Researcher: The starting design is an antibody Fv against large ribosomal subunit protein bL21 from Mycoplasma pneumoniae.

The target sequence is: MHAIVVCGSKQYLVHENDTFFVEKLEAPVGKEIQLDKVLMLDEKIGAPYLEKARVVCVVEKHGLQRKVNVIKHISQKHHLKKYGHRQPYTKLKVVRFVHD

The starting design is: VH: QVQLVESGGGVVRPGRSLRLSCAASGFTFSDYDMNWVRQAPGKGLEWVAYILPKVDLQYYRDSVKGRFTISRDDSKNTLYLQMNSLRTEDTAVYYCARVKLHPTKSSLISYAIDVWGLGTTVTVSS VL: DIVMTQSPLSLSVTPGEPASISCRSSQSITDSVGNSFLDWYLQKPGHSPQLLIYLASKRFSGVPDRFSGSGSGTEYTLKISRVEAEDVGVYYCMQDWQVPFTFGQGTKLEIK

Here is the predicted structure of the unmutated complex.
């Protein structure tokens, strides 16, 4: 069983027991969440969403992604602005699919 | 009729083991998160352990971690609590407890316990 | 761990009069959009507990409308507008924001 679900601005193809990483959610570790923007569940296709479909996940952890160097060119000064950035994330695990 | 019936309680000496069972009926057991909650004589309610369906995730209160194991057999509609190295402070009525997941606007889920079993009594005494 | 503190611990009420029970958490159990992860249970003498209120203010199916819950953040209240004889028992609040889930110590309600 698999689904395509929207979380934030991204789509995710997930199967039962998959783990996947989303932009940080405000939820404690161990909390279950329902993702209700389901584009597809097995062979069923939404228009755009399957109204009664849910993907239930559990929050496994929160973290920061690996530091990346962000380089910004300031052409008027012939100068580079460089700074580090780490994107906050939440690790989710798929618990079950629900379709009423 | 939604129903939870616990069994396996009894009187044991400290250091011994017991296994509690909870038979579920009247609902699709594999759709629900389950708890064990206990109540010492004359005392309040105390959460013991929590298990999600279909995934290998369990949570325990610190005082029982490493001694107690919550498990489920969804094909038998049965919840279990294996209690090892029992102590006198584990003396209580043990309730099997079903969670009805209530979605919210934030996609977060409430873990309200909507069905409680009748309880089974565990007495640990020397 | 989130500590839940109830007051009063015991309450005697004349039938038909209101009752109020408070529950305080050691940290906020309210999320960023205002959901409060606080439940209320009643344990009648000799019985298992039963759910009254979930998400701080939502009545569970079959619960009389004389029961109401309110609050947010760290402060919560259960109110009974007109106490009846069948309301006798011990009332518990529980937070389900995060594990370990924790109960208040209980409030015993008696009839005068």
């Amino acid at each position: 069983m698999h689904a395509i679900v929207v979380c934030g601005s991204k789509q995710y193809l997930v199967h039962e027991n998959d783990t996947f990483f989303v932009e940080k959610l405000e939820a404690p570790v161990g909390k279950e969440i329902q993702l209700d923007k389901v584009l597809m569940l097995d062979e069923k296709i939404g228009a755009p969403y399957l109204e009664k479909a849910r993907v239930v996940c559990v929050v496994e952890k929160h973290g920061l992604q690996r530091k990346v160097n962000v380089i910004k060119h300031i052409s008027q000064k012939h100068h580079l602005k460089k700074y580090g950035h780490r994107q906050p994330y939440t690790k989710l695990k798929v618990v079950r699919f629900v379709h009423d | 009729q939604v129903q939870l019936v616990e069994s396996g309680g009894g009187v044991v000496r400290p250091g011994r083991s017991l296994r509690l069972s909870c038979a579920a009926s009247g609902f699709t057991f594999s759709d629900y998160d389950m708890n064990w909650v206990r109540q010492a004589p004359g005392k309040g309610l105390e959460w013991v352990a929590y298990i999600l369906p279909k995934v290998d995730l369990q949570y325990y209160r610190d005082s029982v971690k490493g001694r107690f194991t919550i498990s489920r057999d969804d094909s038998k509609n049965t919840l279990y609590l294996q209690m090892n190295s029992l102590r006198t402070e584990d003396t209580a009525v043990y309730y099997c407890a079903r969670v009805k997941l209530h979605p919210t606007k934030s996609s977060l889920i409430s873990y309200a316990i909507d069905v409680w079993g009748l309880g089974t009594t565990v007495t640990v005494s020397s | 761990d989130i500590v839940m503190t109830q007051s009063p611990l015991s309450l005697s009420v004349t039938p038909g009069e209101p009752a109020s029970i408070s529950c305080r958490s050691s940290q906020s159990i309210t999320d960023s959009v205002g959901n409060s992860f606080l439940d209320w249970y009643l344990q009648k003498p000799g019985h298992s507990p039963q759910l009254l209120i979930y998400l701080a203010s939502k009545r569970f199916s079959g619960v009389p409308d004389r029961f109401s819950g309110s609050g947010s953040g760290t402060e919560y209240t259960l109110k009974i507008s007109r106490v009846e004889a069948e309301d006798v028992g011990v009332y518990y609040c529980m937070q389900d924001w995060q594990v370990p889930f924790t109960f208040g110590q209980g409030t015993k309600l008696e009839i005068k």

How does it sit?

Modeller: Numbering runs sequentially along each chain, with H: and L: marking the antibody's heavy and light chains and no prefix marking the target. CDR-H3 lies along the strand from Gly30 to Gln34, making backbone hydrogen bonds and packing through H:Leu108, H:Ile109 and H:Tyr111. CDR-H2 covers Val58, Lys93 and Val95, H:Asp33 pairs with Arg96, and the light chain meets Pro28 and Lys31. All structures and binding effects here are computed, and only experiments could confirm them.

Researcher: With that design as the incumbent, what does L:Asp96→Asn do?

Modeller: The aspartate has a backbone hydrogen bond to Lys31. The change is predicted to weaken binding. No reliable pose emerges, but removing a negative charge near that lysine may be the cost.

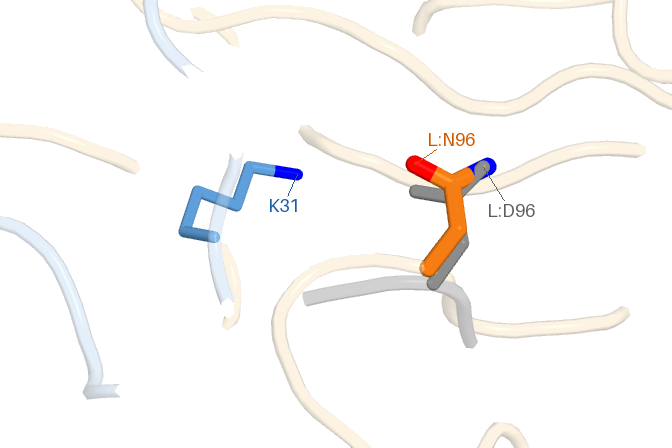
L:Asp96→Asn beside Lys31, with the old side chain gray, the new one orange and target residues blue. Throughout, dashed lines are the polar contacts of just the one model drawn; the discussion ignores those that don't recur across predictions.

Researcher: And L:Phe37→Asp?

Modeller: The phenylalanine rests against Lys31. This mutant is a far poorer predicted binder, with no trustworthy placement. Possibly the lysine's hydrocarbon stem needs a cover that a short acid cannot supply.

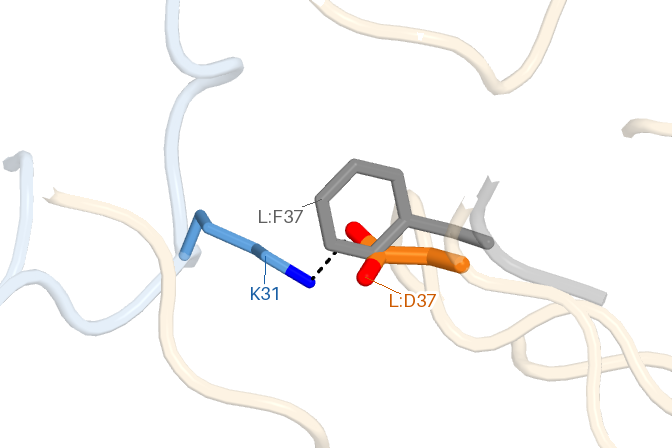
L:Phe37→Asp beside Lys31.

Researcher: What about H:Leu101→Lys + H:Ile109→Leu?

Modeller: H:Leu101 grazes Glu32 and Arg96, while H:Ile109 makes backbone bonds to Lys31 and Glu32 and lies against Glu32, Ile33 and Gln34. Predicted binding is about unchanged. The lysine forms a salt bridge with Glu32 but sits near positive Arg96, which loses its bridge to H:Asp33. The new leucine keeps only the Lys31 bond. Gains and losses may cancel, and the incumbent stays.

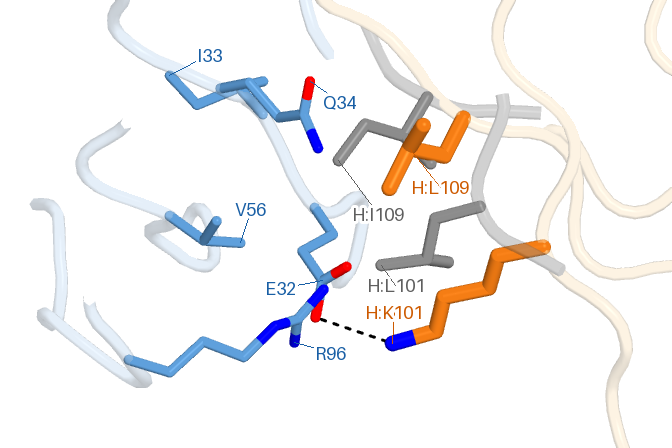
H:Leu101→Lys + H:Ile109→Leu with Glu32, Ile33, Gln34 and Arg96.

Researcher: How does H:Pro53→Glu + H:Pro103→Thr fare?

Modeller: H:Pro53 only brushes Val95 and Arg96, and H:Pro103 brushes Gln34. The pair is computed to be unfavorable. Without a dependable pose, contacts cannot explain it, though either proline may help shape its loop.

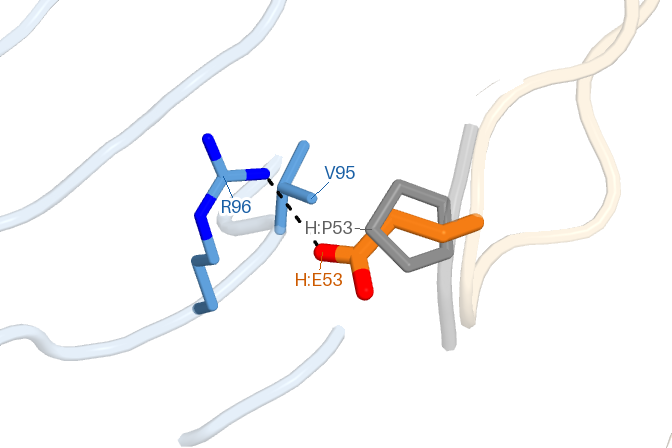
H:Pro53→Glu near Val95 and Arg96.

Researcher: And H:Asp33→Asn + H:Ile109→Leu?

Modeller: The aspartate bridges to Arg96 but lies near negative Glu32, and the isoleucine lines the strand. This is an equivalent predicted binder, so neither change is kept. Asparagine trades the bridge for a hydrogen bond to Glu32, plausibly an even exchange, while leucine preserves the isoleucine's contacts.

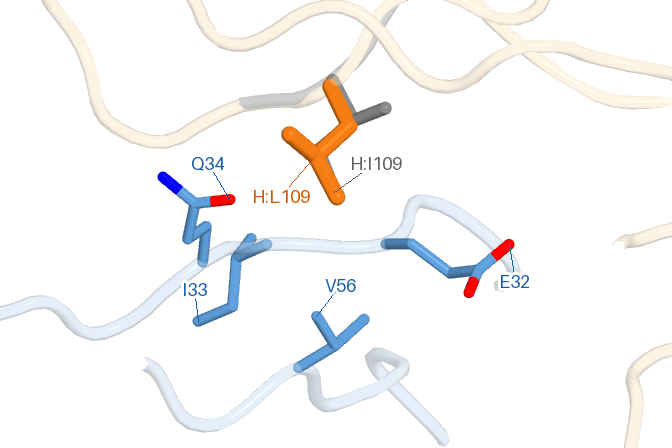
H:Ile109→Leu with Glu32, Ile33, Gln34 and Val56.

Researcher: What happens with H:Asp33→Lys + L:Asp96→Tyr?

Modeller: These aspartates engage Arg96 and Lys31, respectively. Replacing both is predicted to weaken binding, and the pose is uncertain. Losing acids beside two basic residues could explain it, but the blame cannot be divided.

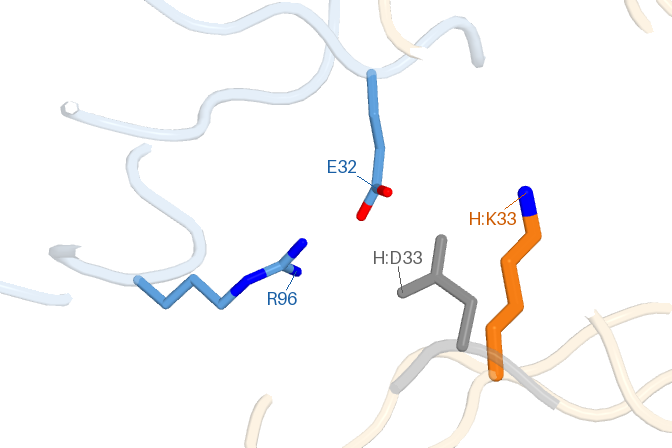
H:Asp33→Lys near Glu32 and Arg96.

Researcher: And H:Lys54→Tyr + H:Tyr111→Arg?

Modeller: H:Lys54 skims Asn17, Val95 and Arg96. H:Tyr111 bonds to the backbone of Gly30 and Glu32 and presses against Lys31 and Glu32. The pair is computed to be neutral and is not kept. The new tyrosine meets Arg96 and makes a backbone bond to Asn17. Arginine retains the packing and the Gly30 bond but brings positive charge near Lys31, so the effects may offset each other.

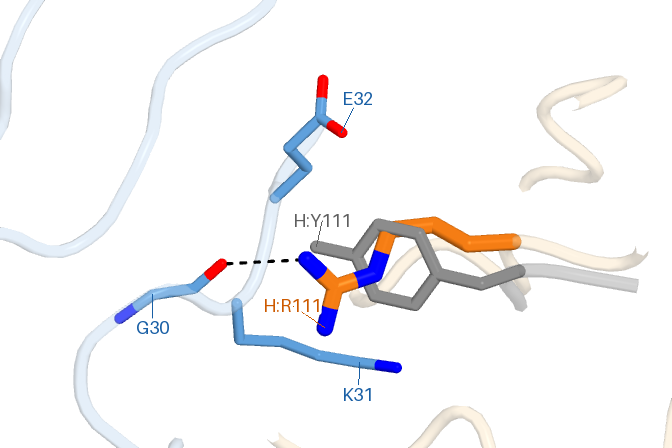
H:Tyr111→Arg with Gly30, Lys31 and Glu32.

Researcher: What does H:Pro53→Trp do?

Modeller: The proline has only marginal contact with Val95 and Arg96. Tryptophan is predicted to weaken binding greatly. No clear pose results; the large ring may simply not fit this part of the loop.

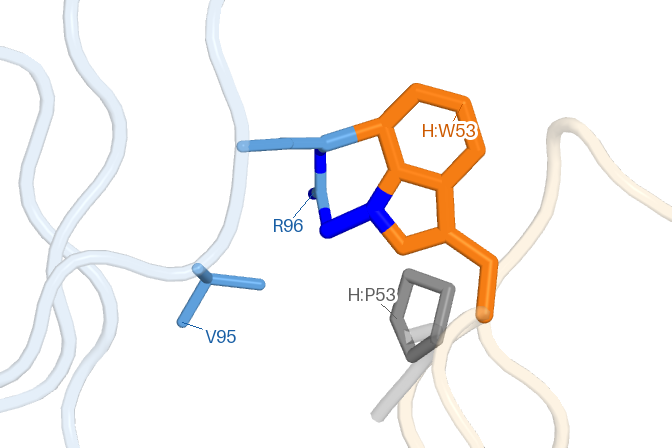
H:Pro53→Trp near Val95 and Arg96.

Researcher: How about H:Lys54→Asp + L:Trp97→Tyr?

Modeller: The lysine hardly reaches Asn17, Val95 and Arg96, while the tryptophan sits on Pro28. The result is a far poorer predicted binder that cannot be placed reliably. A smaller ring may cover Pro28 less well, but the new acid could also be responsible.

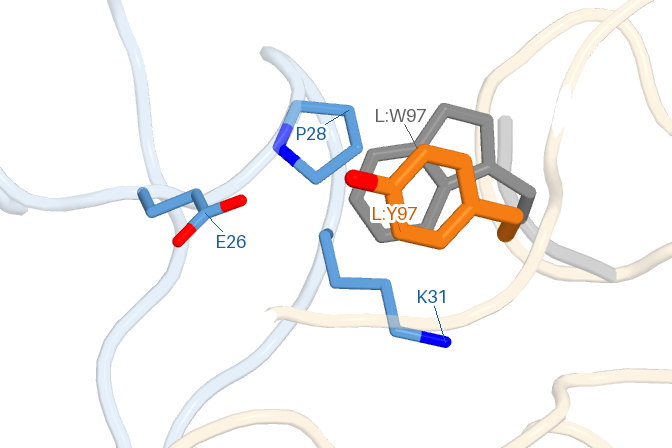
L:Trp97→Tyr with Glu26, Pro28 and Lys31.

Researcher: And H:Ser107→Pro + H:Leu108→Met?

Modeller: The serine hydrogen-bonds to Gln34's backbone, and the leucine contacts Lys31 and Ile33. Together the changes are predicted to strengthen binding, and this mutant becomes the incumbent. Proline keeps the backbone-to-backbone bond and meets Ile33, methionine spans Ala27 and Lys31, and L:Ser32 gains a backbone bond to Glu26. A stiffer loop or wider coverage may help, though neither change is isolated.

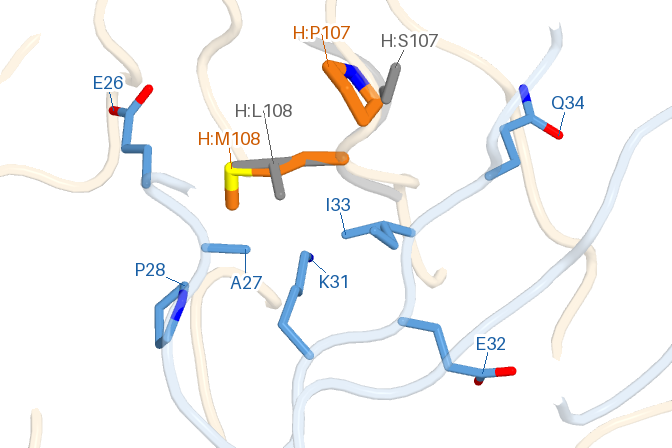
H:Ser107→Pro + H:Leu108→Met with Glu26, Ala27, Lys31, Ile33 and Gln34.

Researcher: From there, what about H:Pro103→Glu + H:Tyr111→Arg?

Modeller: The proline grazes Gln34 and Arg54, while the tyrosine covers Lys31 and Glu32 and bonds to the latter. This is probably a poorer predicted binder, so the incumbent holds. Glutamate gains a salt bridge to Arg54, but the new arginine sits near Lys31's like charge, and the L:Ser32 bond to Glu26 disappears. Those costs may outweigh the bridge.

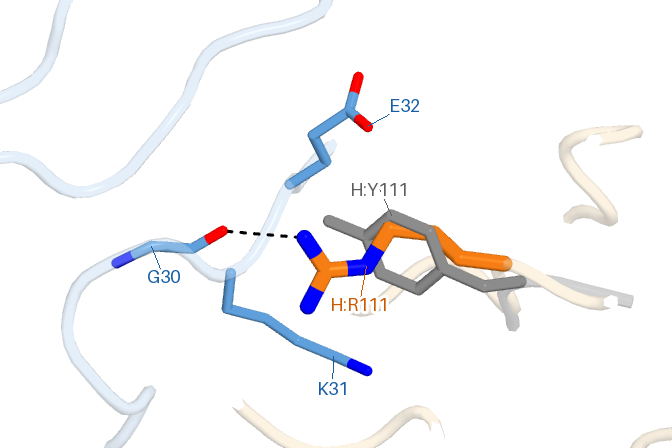
H:Tyr111→Arg beside Gly30, Lys31 and Glu32.

Researcher: And H:Lys54→Tyr alone?

Modeller: Here the lysine lightly touches Glu16, Asn17 and Val95. The change is computed to be unfavorable. Tyrosine leans on Arg96, while elsewhere H:Ile109 loses Ile33 and other CDR-H3 residues gain Val56 and Glu26. These mixed shifts do not clearly explain the result.

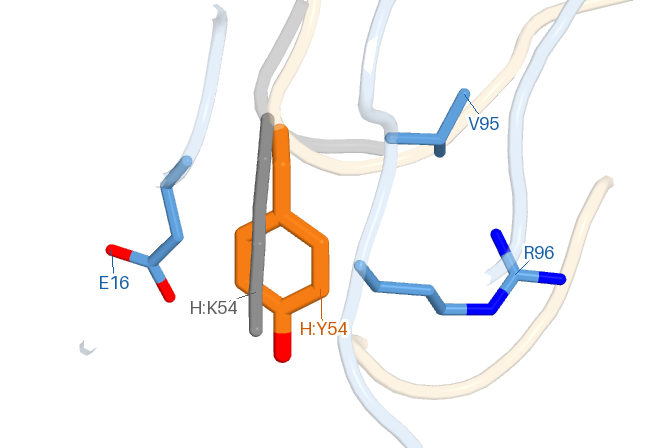
H:Lys54→Tyr with Glu16, Val95 and Arg96.

Researcher: What comes of H:Asp31→Tyr + H:Asp33→Glu?

Modeller: H:Asp31 scarcely reaches Arg96, and H:Asp33 bridges to it. Predicted binding stays level, and the incumbent remains. The tyrosine is still peripheral, and glutamate keeps both the bridge and the like charge near Glu32, which may be why little changes.

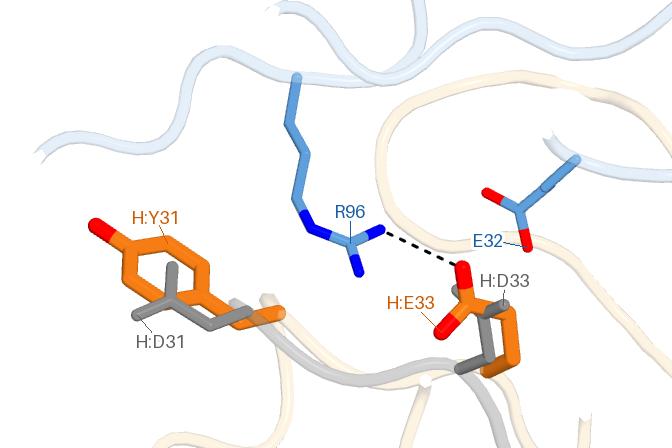
H:Asp31→Tyr + H:Asp33→Glu near Glu32 and Arg96.

Researcher: And H:Pro53→Ala + H:Ile109→Leu?

Modeller: In the incumbent, the proline rests on Arg96, and the isoleucine bonds to Lys31 and lies along Glu32 to Gln34. This is a better predicted binder, and both changes carry forward. Leucine keeps those contacts and adds a backbone bond with Glu32. Alanine only brushes Val95, and H:Asp33 loses its Arg96 bridge. Closer strand pairing may be the gain, but earlier mutants with this leucine are neutral, so it cannot take the credit alone.

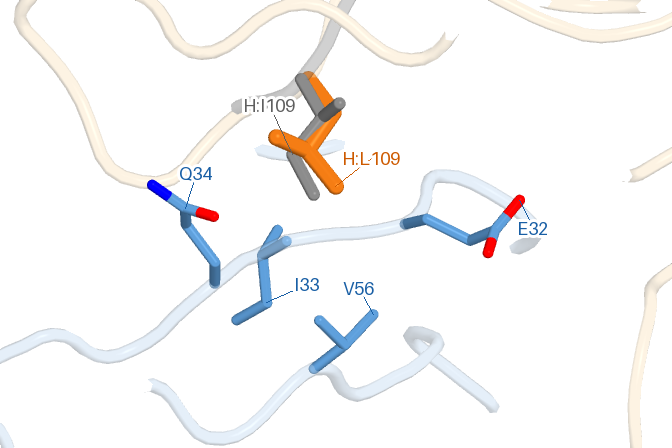
H:Ile109→Leu against Glu32, Ile33, Gln34 and Val56.

Researcher: How does H:Val55→Asp + L:Asp31→Tyr compare?

Modeller: The valine contacts Val95, and the aspartate lies near negative Glu26. The pair is computed to be strongly unfavorable, with no credible pose. Putting a charge against nonpolar Val95 is a plausible cause, though the tyrosine may contribute.

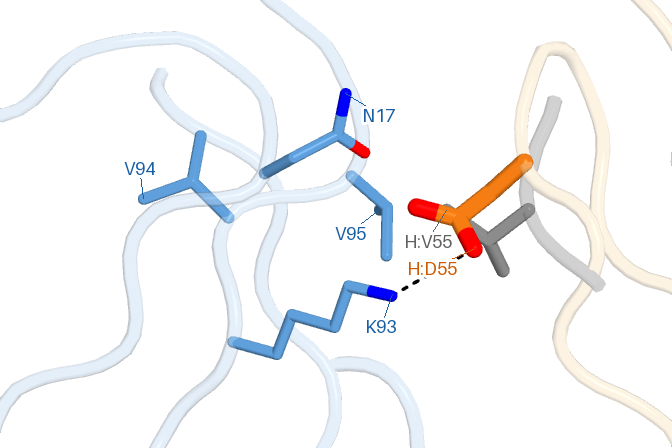
H:Val55→Asp with Asn17, Lys93, Val94 and Val95.

Researcher: What about H:Pro107→Ser + H:Met108→Ala?

Modeller: The proline touches Ile33 and bonds to Gln34, and the methionine covers Glu26, Ala27 and Lys31. Binding is predicted to be much the same, so the incumbent stands. Serine keeps the backbone bond, and alanine still touches Lys31. L:Trp97 picks up Ala27 and Lys31, perhaps compensating for the lost bulk.

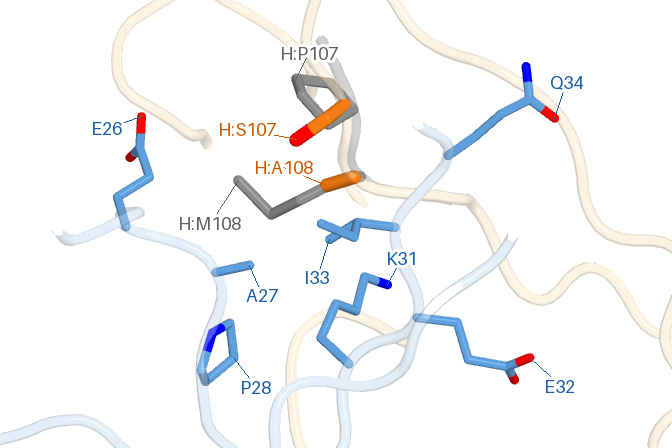
H:Pro107→Ser + H:Met108→Ala with Glu26, Ala27, Lys31, Ile33 and Gln34.

Researcher: And H:Leu109→Ser + L:Trp97→Arg?

Modeller: The leucine lines Glu32 to Gln34, and the tryptophan covers Pro28. These changes are predicted to weaken binding sharply. Serine keeps the backbone bonds and adds hydrogen bonds, and arginine bridges to Glu26. However, both positions lose their packing, and L:Phe37 leaves Lys31. The new polar contacts apparently cannot repay the lost nonpolar cover.

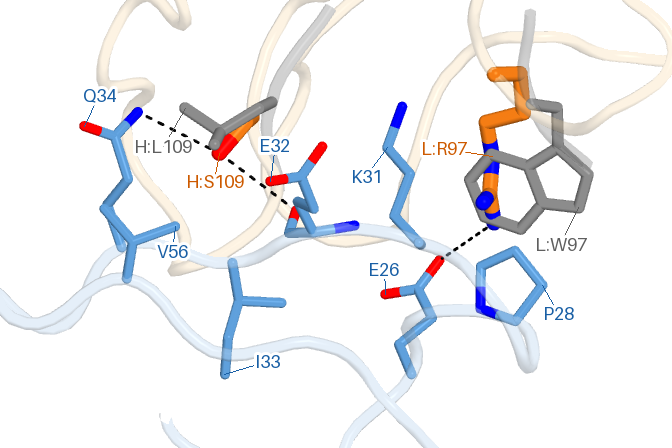
H:Leu109→Ser + L:Trp97→Arg with Glu26, Pro28 and Lys31 through Gln34.

Researcher: What does H:Asp33→Asn + H:Tyr111→Leu do?

Modeller: The aspartate now just sits near Glu32, while the tyrosine bonds to the Gly30 and Glu32 backbone and packs against Lys31 and Glu32. This is a much poorer predicted binder. Asparagine bonds to Glu32, but leucine hardly reaches the strand. Since the asparagine appears in an earlier neutral mutant, losing the tyrosine is the likelier cause.

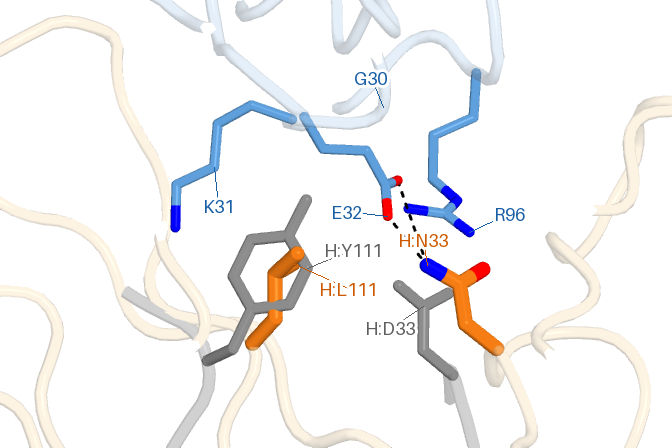
H:Asp33→Asn + H:Tyr111→Leu with Gly30, Lys31, Glu32 and Arg96.

Researcher: And H:Lys54→Tyr on this incumbent?

Modeller: The lysine now only grazes Val95. The change is computed to be favorable and is kept. Tyrosine lies against both Val95 and Arg96, whereas the same single change earlier packs only against Arg96. The two backgrounds differ by H:Pro53→Ala + H:Ile109→Leu, so the neighboring alanine may let the ring settle more fully.

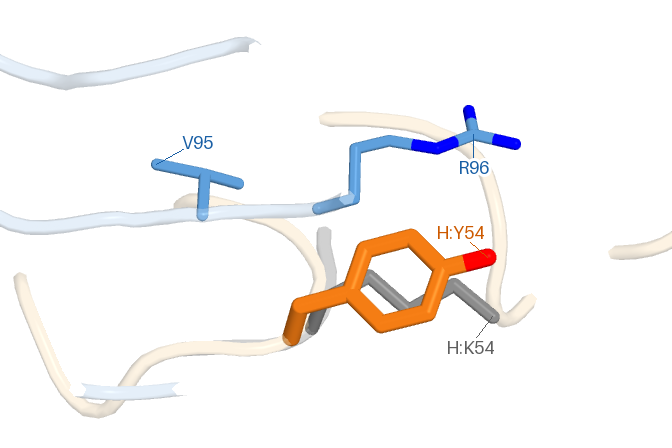
H:Lys54→Tyr beside Val95 and Arg96.

Researcher: Which design is best overall?

Modeller: It carries H:Pro53→Ala + H:Lys54→Tyr + H:Ser107→Pro + H:Leu108→Met + H:Ile109→Leu. It is a far better predicted binder than the start, with moderate confidence in the modelled interface.

Its sequence is: VH: QVQLVESGGGVVRPGRSLRLSCAASGFTFSDYDMNWVRQAPGKGLEWVAYILAYVDLQYYRDSVKGRFTISRDDSKNTLYLQMNSLRTEDTAVYYCARVKLHPTKSPMLSYAIDVWGLGTTVTVSS VL: DIVMTQSPLSLSVTPGEPASISCRSSQSITDSVGNSFLDWYLQKPGHSPQLLIYLASKRFSGVPDRFSGSGSGTEYTLKISRVEAEDVGVYYCMQDWQVPFTFGQGTKLEIK

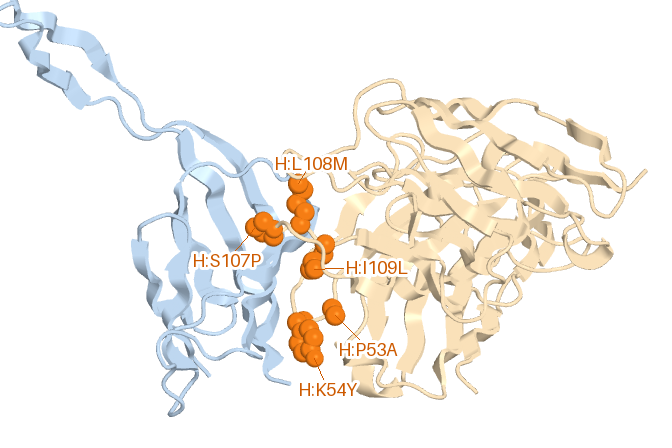
The whole final complex, with the target pale blue, the binder pale orange and side chains that differ from the start as orange spheres.

Researcher: What does this target want from a binder?

Modeller: The predictions favor backbone pairing with the Gly30 to Gln34 strand, backed by close packing. That means leucine or isoleucine at H:109 and a long side chain that both packs and hydrogen-bonds at H:111, preferably tyrosine. H:Pro107 and H:Met108 are favored together, although serine and alanine do about as well in a later background.

On one flank, the predictions favor L:Phe37 and acidic L:Asp96 around Lys31, with L:Trp97 over Pro28. On the other, they favor nonpolar H:Val55 against Val95, a small residue at H:53, and tyrosine at H:54 once H:Ala53 and H:Leu109 are present. The salt bridge from H:Asp33 to Arg96 appears dispensable.

They argue against bulk at H:53, against removing the acid beside Lys31, and against trading the nonpolar packing at L:37, L:97, H:55 or H:109 for charged or small polar side chains, even when a new salt bridge forms.